A loop tryptophan marks the target site on ribosomal protein S18-alanine N-acetyltransferase from Phyllobacteriaceae, along with a helix bearing threonines and a methionine, and strands rich in glutamate and arginine. The binder is a helical minibinder of 76 residues. All structures and outcomes here are computed predictions, and none has been tested experimentally.

Target: MGGTRPGFNIDDAAPQDLPTCGDIHRESFAQAWEDGTLATMLKTKGTVALVARAHKPAGHPVRGFLMYRIAGPEAEILTIATARKARRHGVGRMLLEEMIRRCLGDRLQEIFLEVDSGNEAAIRLYRSLGFAKVGEREGYYRHGGNEPAESTKTGNALIMRLDLTD

Starting binder: GREERIRAFLERYVNEDDPDDYLEQASDFVHRISREEPDNYDVLEEQMLALARRVGVSEKNIDVIRFVFKVKAAGI

Co-folded model of the target and the binder:
């Protein structure tokens, strides 16, 4: 099994985990991936999905997941999400630490991610693991093509990088 | 620039008929190009799809390009 921490194990996602991962994604993002997106991405060469399974209750439910893709010497995080009821238990950190361990073992050179510049908690987590800002995507996040006049703020995404080489 | 690199990718793979292989290649390319000249994903997608149609990329692979951008935009 991947890294074990009090309360959770980190494992590779199994196909039966994907509906729960979809539910967690919908809790976490205003524009969620459609049904089937996770399965399609998992079939893509180089894509890995990790899940955090709670020790309790029996049945060991999935409380978070991380999906990343290896492309040459680097990996990109496609998404990471944790269930609201598991937020204060460090699940996001455990998922990232296991990904980092695997990428080091695979001798990858770097990990990239993008994060909404207003997501201060995620940014703090990423910085605590050694990610640093290397760019910024100007503009906005708009999902589903909604009318701009009614709803959607636009904001920048930070592009962050973890250097795995020392 | 960016337009020329997008055109080169699209021309290189214009005859790719396996959508799973195309998904792999488009995912790698979009990952790289979106970092080099960051832009709103809707703008980049619009540019790439317009060029894909001019180059003659199949409708199946145009749908693959749309899927790649959907994943990028919704997964943040």
């Amino acid at each position: 099994m991947g890294g074990t921490r009090p309360g959770f194990n980190i494992d590779d996602a199994a196909p039966q985990d994907l509906p729960t991962c979809g539910d967690i994604h919908r809790e976490s993002f205003a524009q969620a991936w459609e049904d089937g997106t996770l399965a399609t991405m998992l079939k893509t060469k180089g894509t890995v999905a990790l899940v955090a399974r709670a020790h309790k209750p029996a049945g060991h439910p999935v409380r978070g997941f991380l999906m990343y893709r290896i492309a040459g010497p680097e990996a990109e995080i496609l998404t990471i999400a944790t269930a609201r009821k598991a937020r204060r238990h460090g699940v996001g950190r455990m998922l990232l630490e296991e990904m980092i361990r695997r990428c080091l073992g695979d001798r990858l050179q770097e990990i990239f991610l993008e994060v909404d510049s207003g997501n201060e908690a995620a940014i703090r987590l990423y910085r605590s693991l050694g990610f640093a800002k290397v760019g910024e995507r100007e503009g906005y996040y708009r999902h589903g093509g909604n009318e701009p006049a009614e709803s959607t703020k636009t904001g920048n995404a930070l592009i962050m990088r973890l250097d795995l080489t020392d | 620039g960016r337009e020329e690199r997008i055109r080169a990718f699209l021309e290189r793979y214009v005859n790719e008929d396996d959508p799973d292989d195309y998904l792999e290649q488009a995912s790698d390319f979009v990952h790289r190009i979106s970092r080099e000249e960051p832009d709103n994903y809707d703008v980049l997608e619009e540019q790439m799809l317009a060029l894909a149609r001019r180059v003659g990329v199949s409708e199946k692979n145009i749908d693959v390009i749309r899927f790649v951008f959907k994943v990028k935009a919704a997964g943040i």

Each step mutates the incumbent, the best design so far, and is compared with it.

Step 1, D28K+F67R, is a large predicted loss. The variant cannot be placed reliably on the target. Binder D28 had formed a salt bridge with target R69, and F67 had rested against target T37, T40 and M41. Lysine may repel R69 and arginine may suit the uncharged patch poorly, but the effects are not separated.

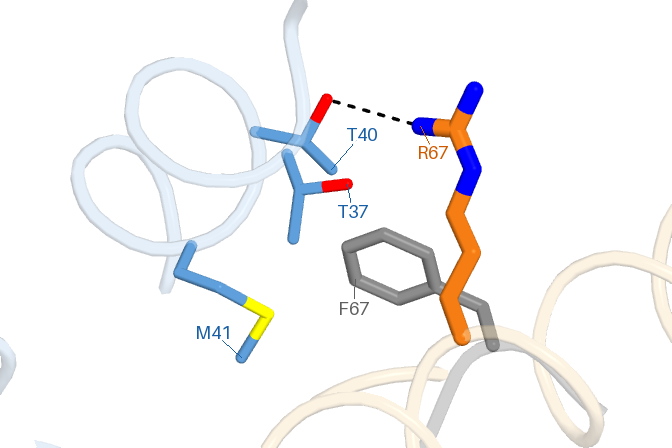
F67R beside target T37, T40 and M41, with the old side chain gray, the new one orange and target residues blue. Dashes in these pictures mark polar contacts in a single prediction; a bond that most other predictions lack is treated as absent in the text.

Step 2, N40P+A73S, ranks better and becomes the incumbent. Binder loop position 40 trades a hydrogen bond to the backbone of target Y140 for proline contacts with E138 and Y140. Position 73 has no lasting target contact either way. Proline may stiffen the loop, though serine could also contribute.

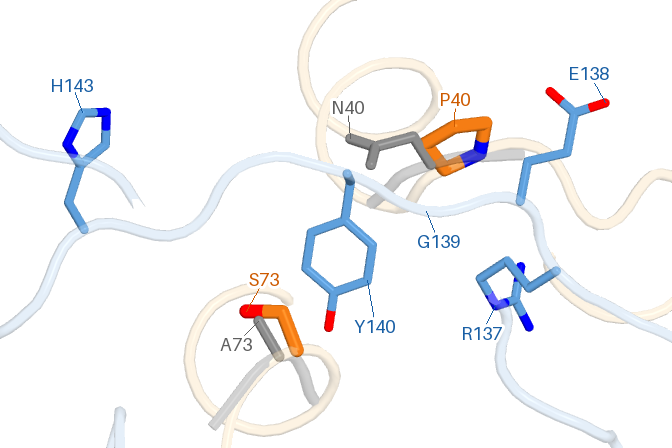
N40P+A73S, with target E138, G139 and Y140.

Step 3, K70G+K72D, ranks far worse. No dependable placement emerges for the variant. The two lysines had paired with target E34 and E76 respectively. Aspartate probably repels E76, while glycine removes a charge and may loosen binder helix 4.

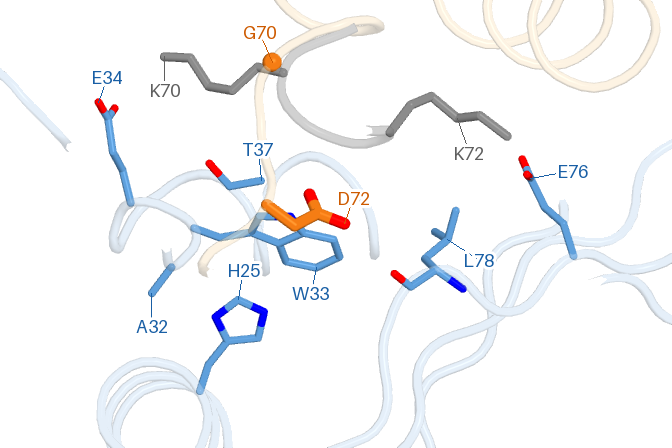
K70G+K72D laid onto the earlier pose, with target E34 and E76.

In step 4, L23N+S27E+I76Y, the modelled interaction gets much weaker. Binder N23 hydrogen-bonds to target T44, E27 pairs with target R69, and residue 76 leaves target E114 for F29 and I80. These contacts look reasonable, but the binder shifts position, so they may come at the expense of the overall fit.

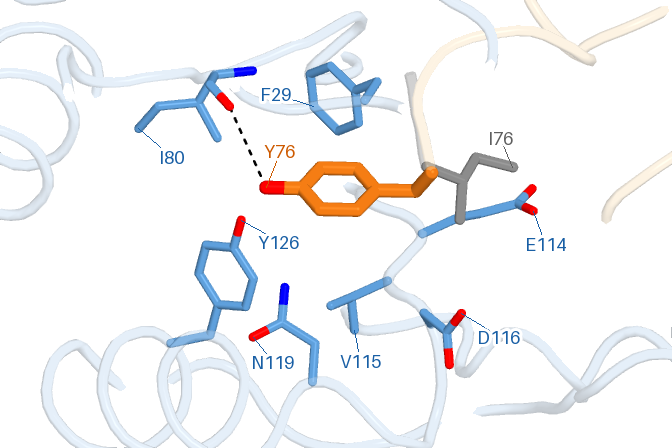
I76Y among target F29, I80 and E114.

Step 5, K72L, is predicted to diminish binding. Leucine loses the salt bridge to target E76 and finds no lasting partner. Binder R35 takes up E76, while binder H31 loses its contacts with target E74 and F112. This single mutation suggests that the lysine both matches the acidic surface and keeps its neighbours arranged.

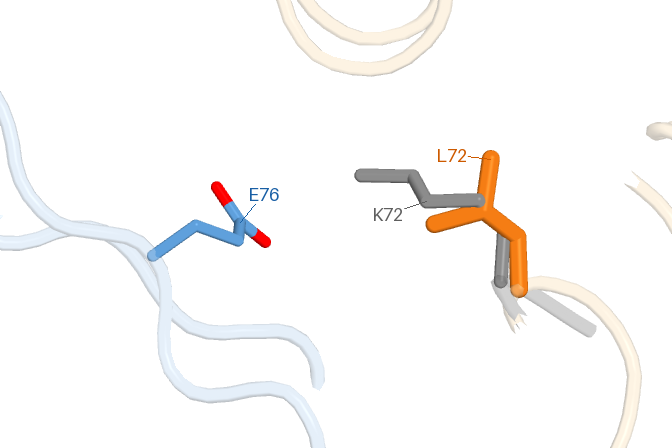
K72L beside target E76.

Step 6, E24D+F67K, brings a large predicted loss. Binder D24 keeps the contacts with target K45 and R69 and adds a hydrogen bond to the K45 backbone. Lysine at 67 reaches only target T40, giving up T37 and M41. Losing the aromatic cover of that helix is the likelier cause, consistent with step 1.

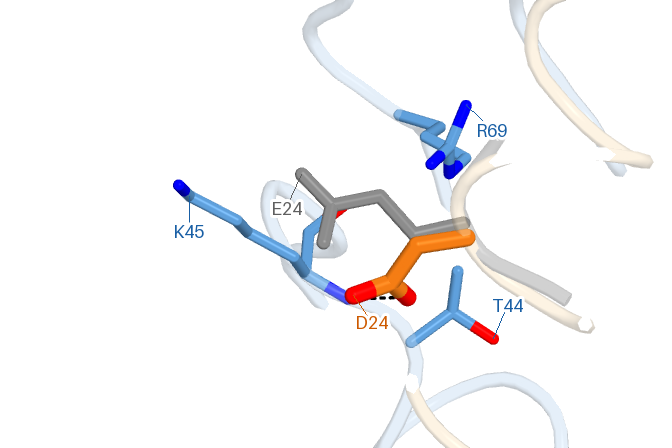
E24D with target T44, K45 and R69.

Step 7, A74G, is a predicted gain and is carried forward. Both residues only graze target Q31, W33 and L78, so the contacts do not explain it. Glycine may let the binder's terminal loop settle more easily.

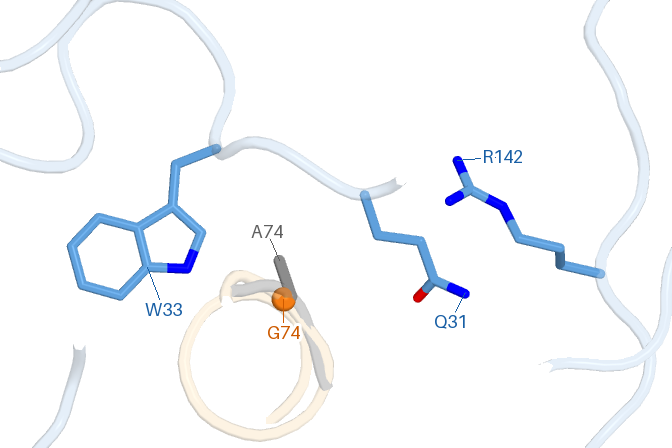
A74G near target Q31 and W33.

Step 8, E24N+D42L+V71L, ranks far worse. Binder N24 retains the old contacts, but L42 loses touch with target Y140. L71 still lies against target W33 and M41, without valine's backbone hydrogen bond to W33. Binder S27 and G75 also let go of target R69 and Q31 respectively. The larger residue at 71 may displace the end of helix 4.

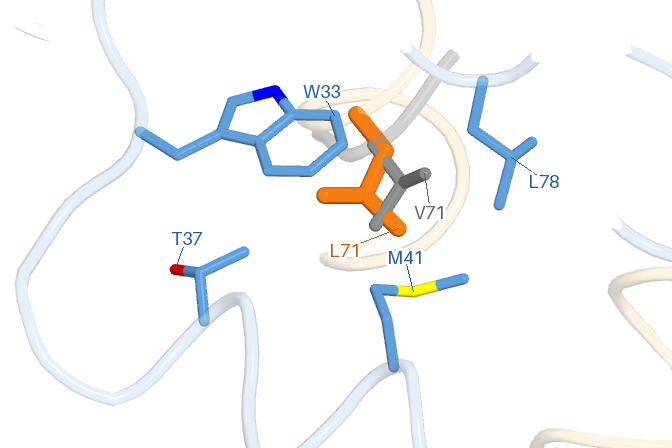
V71L with target W33, T37 and M41.

With step 9, D28N+H31F+G74Q, the modelled interaction gets stronger, giving a new incumbent. Binder N28 holds target R69 by a hydrogen bond instead of a salt bridge. F31 gives up histidine's hydrogen bonds and lies across target A71, E74, E76 and F112. Q74 meets target Q31 and makes a backbone hydrogen bond to W33, as binder V71 loses its own. Phenylalanine plausibly suits the nonpolar parts of the strands, although no mutation is isolated.

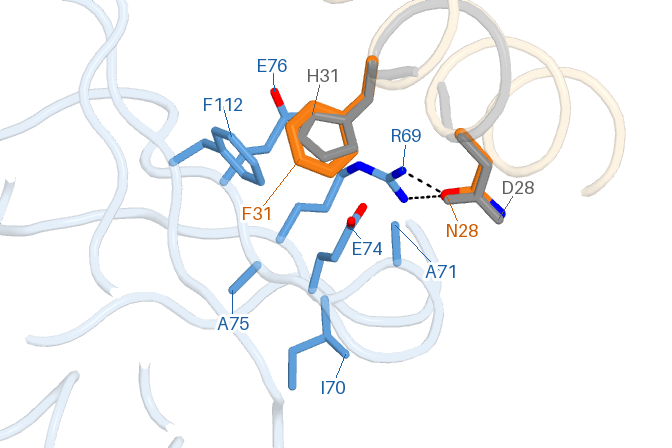
D28N+H31F with target R69, A71, E74, E76 and F112.

Step 10, Y41D+V43Y, is predicted to diminish binding sharply. Binder Y41 had lain against target E114 and R137 and hydrogen-bonded to both, whereas aspartate offers only a salt bridge to R137. Position 43 touches target Y141 either way, and binder F31 slides away from target A71 and E74. A charge pair seems a poor substitute for tyrosine's reach and ring.

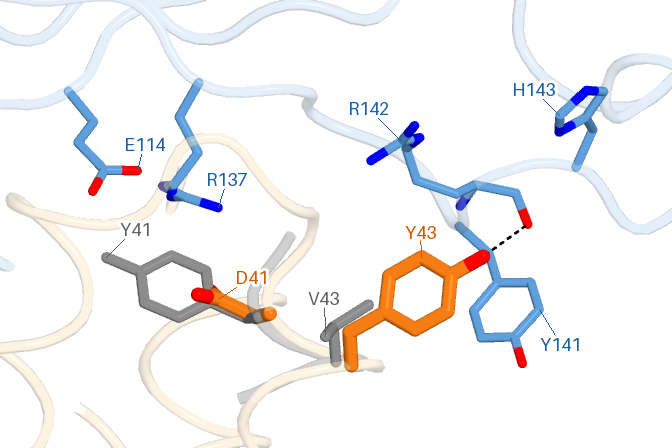
Y41D+V43Y with target E114, R137 and Y141.

Step 11, D20L+E24A, is predicted to boost binding and is kept. Binder L20 leans on target K43, where aspartate had no lasting contact. A24 leaves target K45 and makes a backbone hydrogen bond to R69, and binder N28 gains contact with target A71. Leucine may suit the lysine's hydrocarbon stem, and alanine may let helix 2 sit closer.

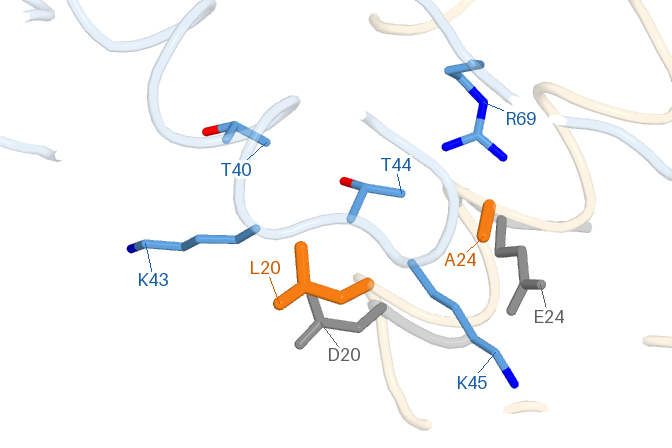
D20L+E24A with target K43, K45 and R69.

Step 12, S34A+V71L, ranks worse. Binder position 34 keeps its backbone hydrogen bond to target R137, position 71 stays against target W33 and M41, and contacts are added elsewhere, which leaves the result unexplained. V71L also features in step 8, hinting that valine fits better.

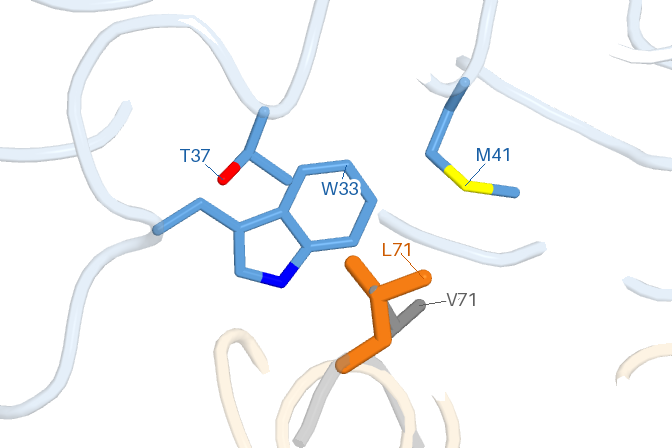
V71L against target W33, T37 and M41.

Step 13, S27H+G75R, leaves the ranking about level, and the incumbent stays. Histidine touches target R69 as serine does. Binder R75 reaches target V115, D116, G155 and A157, but glycine's backbone hydrogen bonds to target Q31 and T79 disappear. Binder Q74 moves from target Q31 and W33 to H25 and F29. Gains and losses appear to cancel.

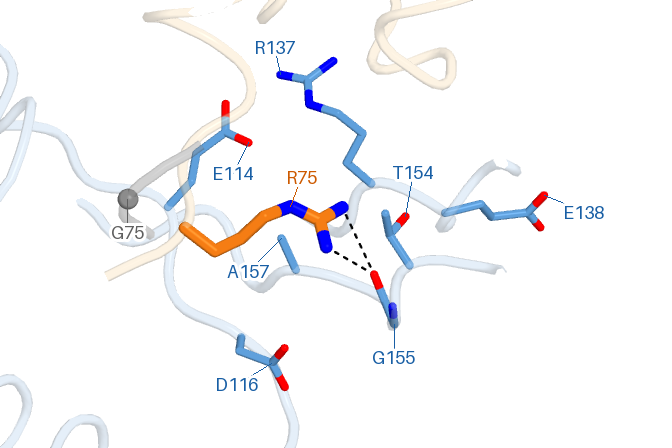
G75R with target D116, G155 and A157, the old binder laid onto the new pose.

Step 14, R35Q+K70N+Q74R, makes little predicted difference and is not kept. Binder positions 35 and 70 lose their salt bridges to target E74 and E34. R74 adds contact with target A32, and binder V71 regains its backbone hydrogen bond to W33. Either those salt bridges matter little or the new contacts offset them.

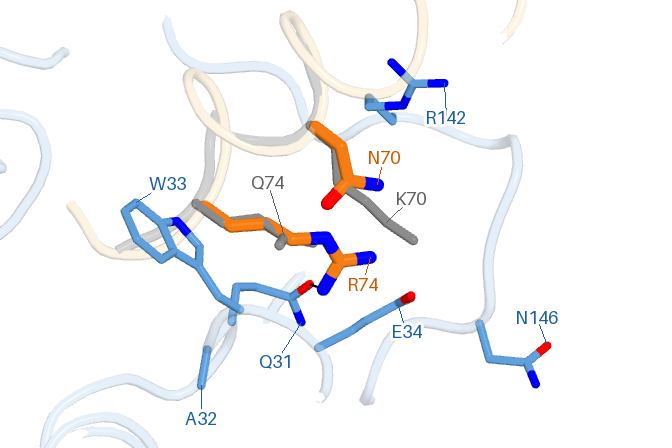
K70N+Q74R with target Q31, A32, W33 and E34.

In step 15, A24E+F31R+Q74S, the modelled interaction gets weaker. Binder R31 pairs with target E74, but loses A71 and F112 and sits near the like-charged R69. E24 returns to target K45, and S74 hydrogen-bonds to the target Q31 backbone while losing W33. Repulsion and lost packing at 31 are plausible causes, though the other mutations may share the cost.

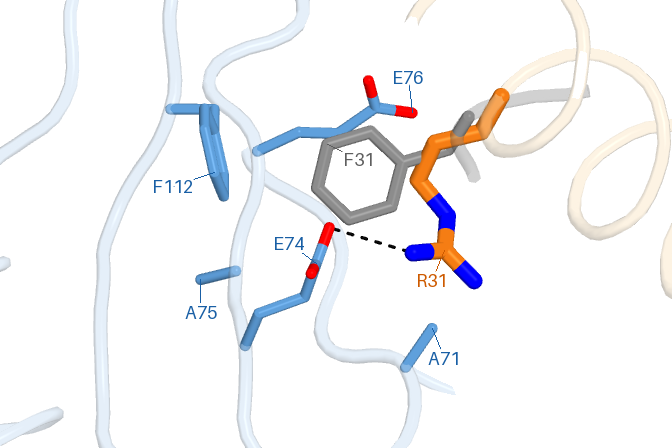
F31R with target A71, E74, E76 and F112.

Step 16, Y41N+D42L, is a large predicted loss. Asparagine keeps none of tyrosine's hold on target E114 and R137, and binder F31 slips off target A71, E74 and F112. L42 does reach target G139. The resemblance to step 10 suggests that Y41 helps position the wider interface.

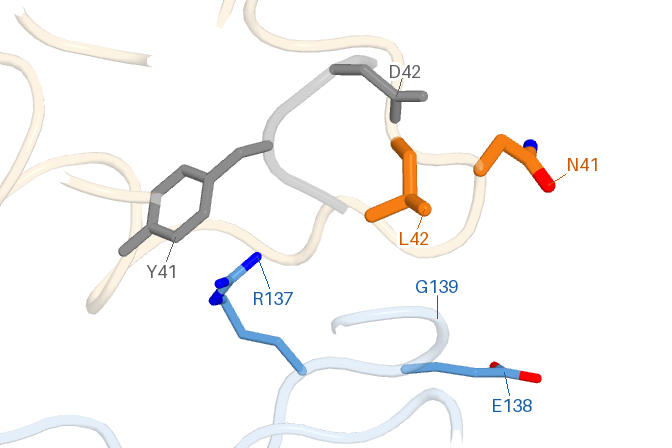
Y41N+D42L with target R137, E138 and G139, the old binder laid onto the new pose.

The best design overall is the incumbent from step 11, which carries D20L+E24A+D28N+H31F+N40P+A73S+A74Q. It ranks far better than the start, and its interface is predicted with confidence.

Final binder: GREERIRAFLERYVNEDDPLDYLAQASNFVFRISREEPDPYDVLEEQMLALARRVGVSEKNIDVIRFVFKVKSQGI

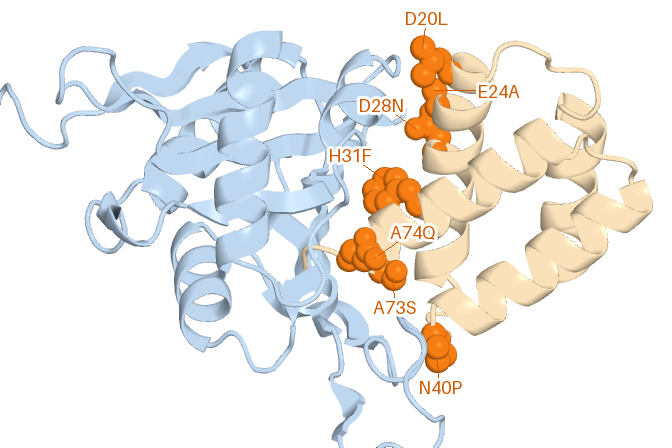
The final complex, with the target pale blue, the binder pale orange and side chains that differ from the start as orange spheres.

Against this target, the predictions favor aromatic anchors on the binder: F31 over target A71, E74, E76 and F112, Y41 against target E114 and R137, and F67 on target T37, T40 and M41. They also favor valine at 71 beside target W33 and M41, and lysine at 72 opposite target E76. Of these, only the lysine is supported by a single mutation. Around the anchors, the better-ranked binders combine leucine at 20, alanine at 24, asparagine at 28 facing target R69, proline at 40, and a terminal loop whose backbone bonds to target Q31 and W33. Binder positions 35, 74 and 75 appear more tolerant.

The predictions disfavor positive charge at binder positions 31 and 67, short polar residues at 41, leucine at 71, and loss of the charge at 72. They also give little reason to add a salt bridge when it costs aromatic packing or moves the binder.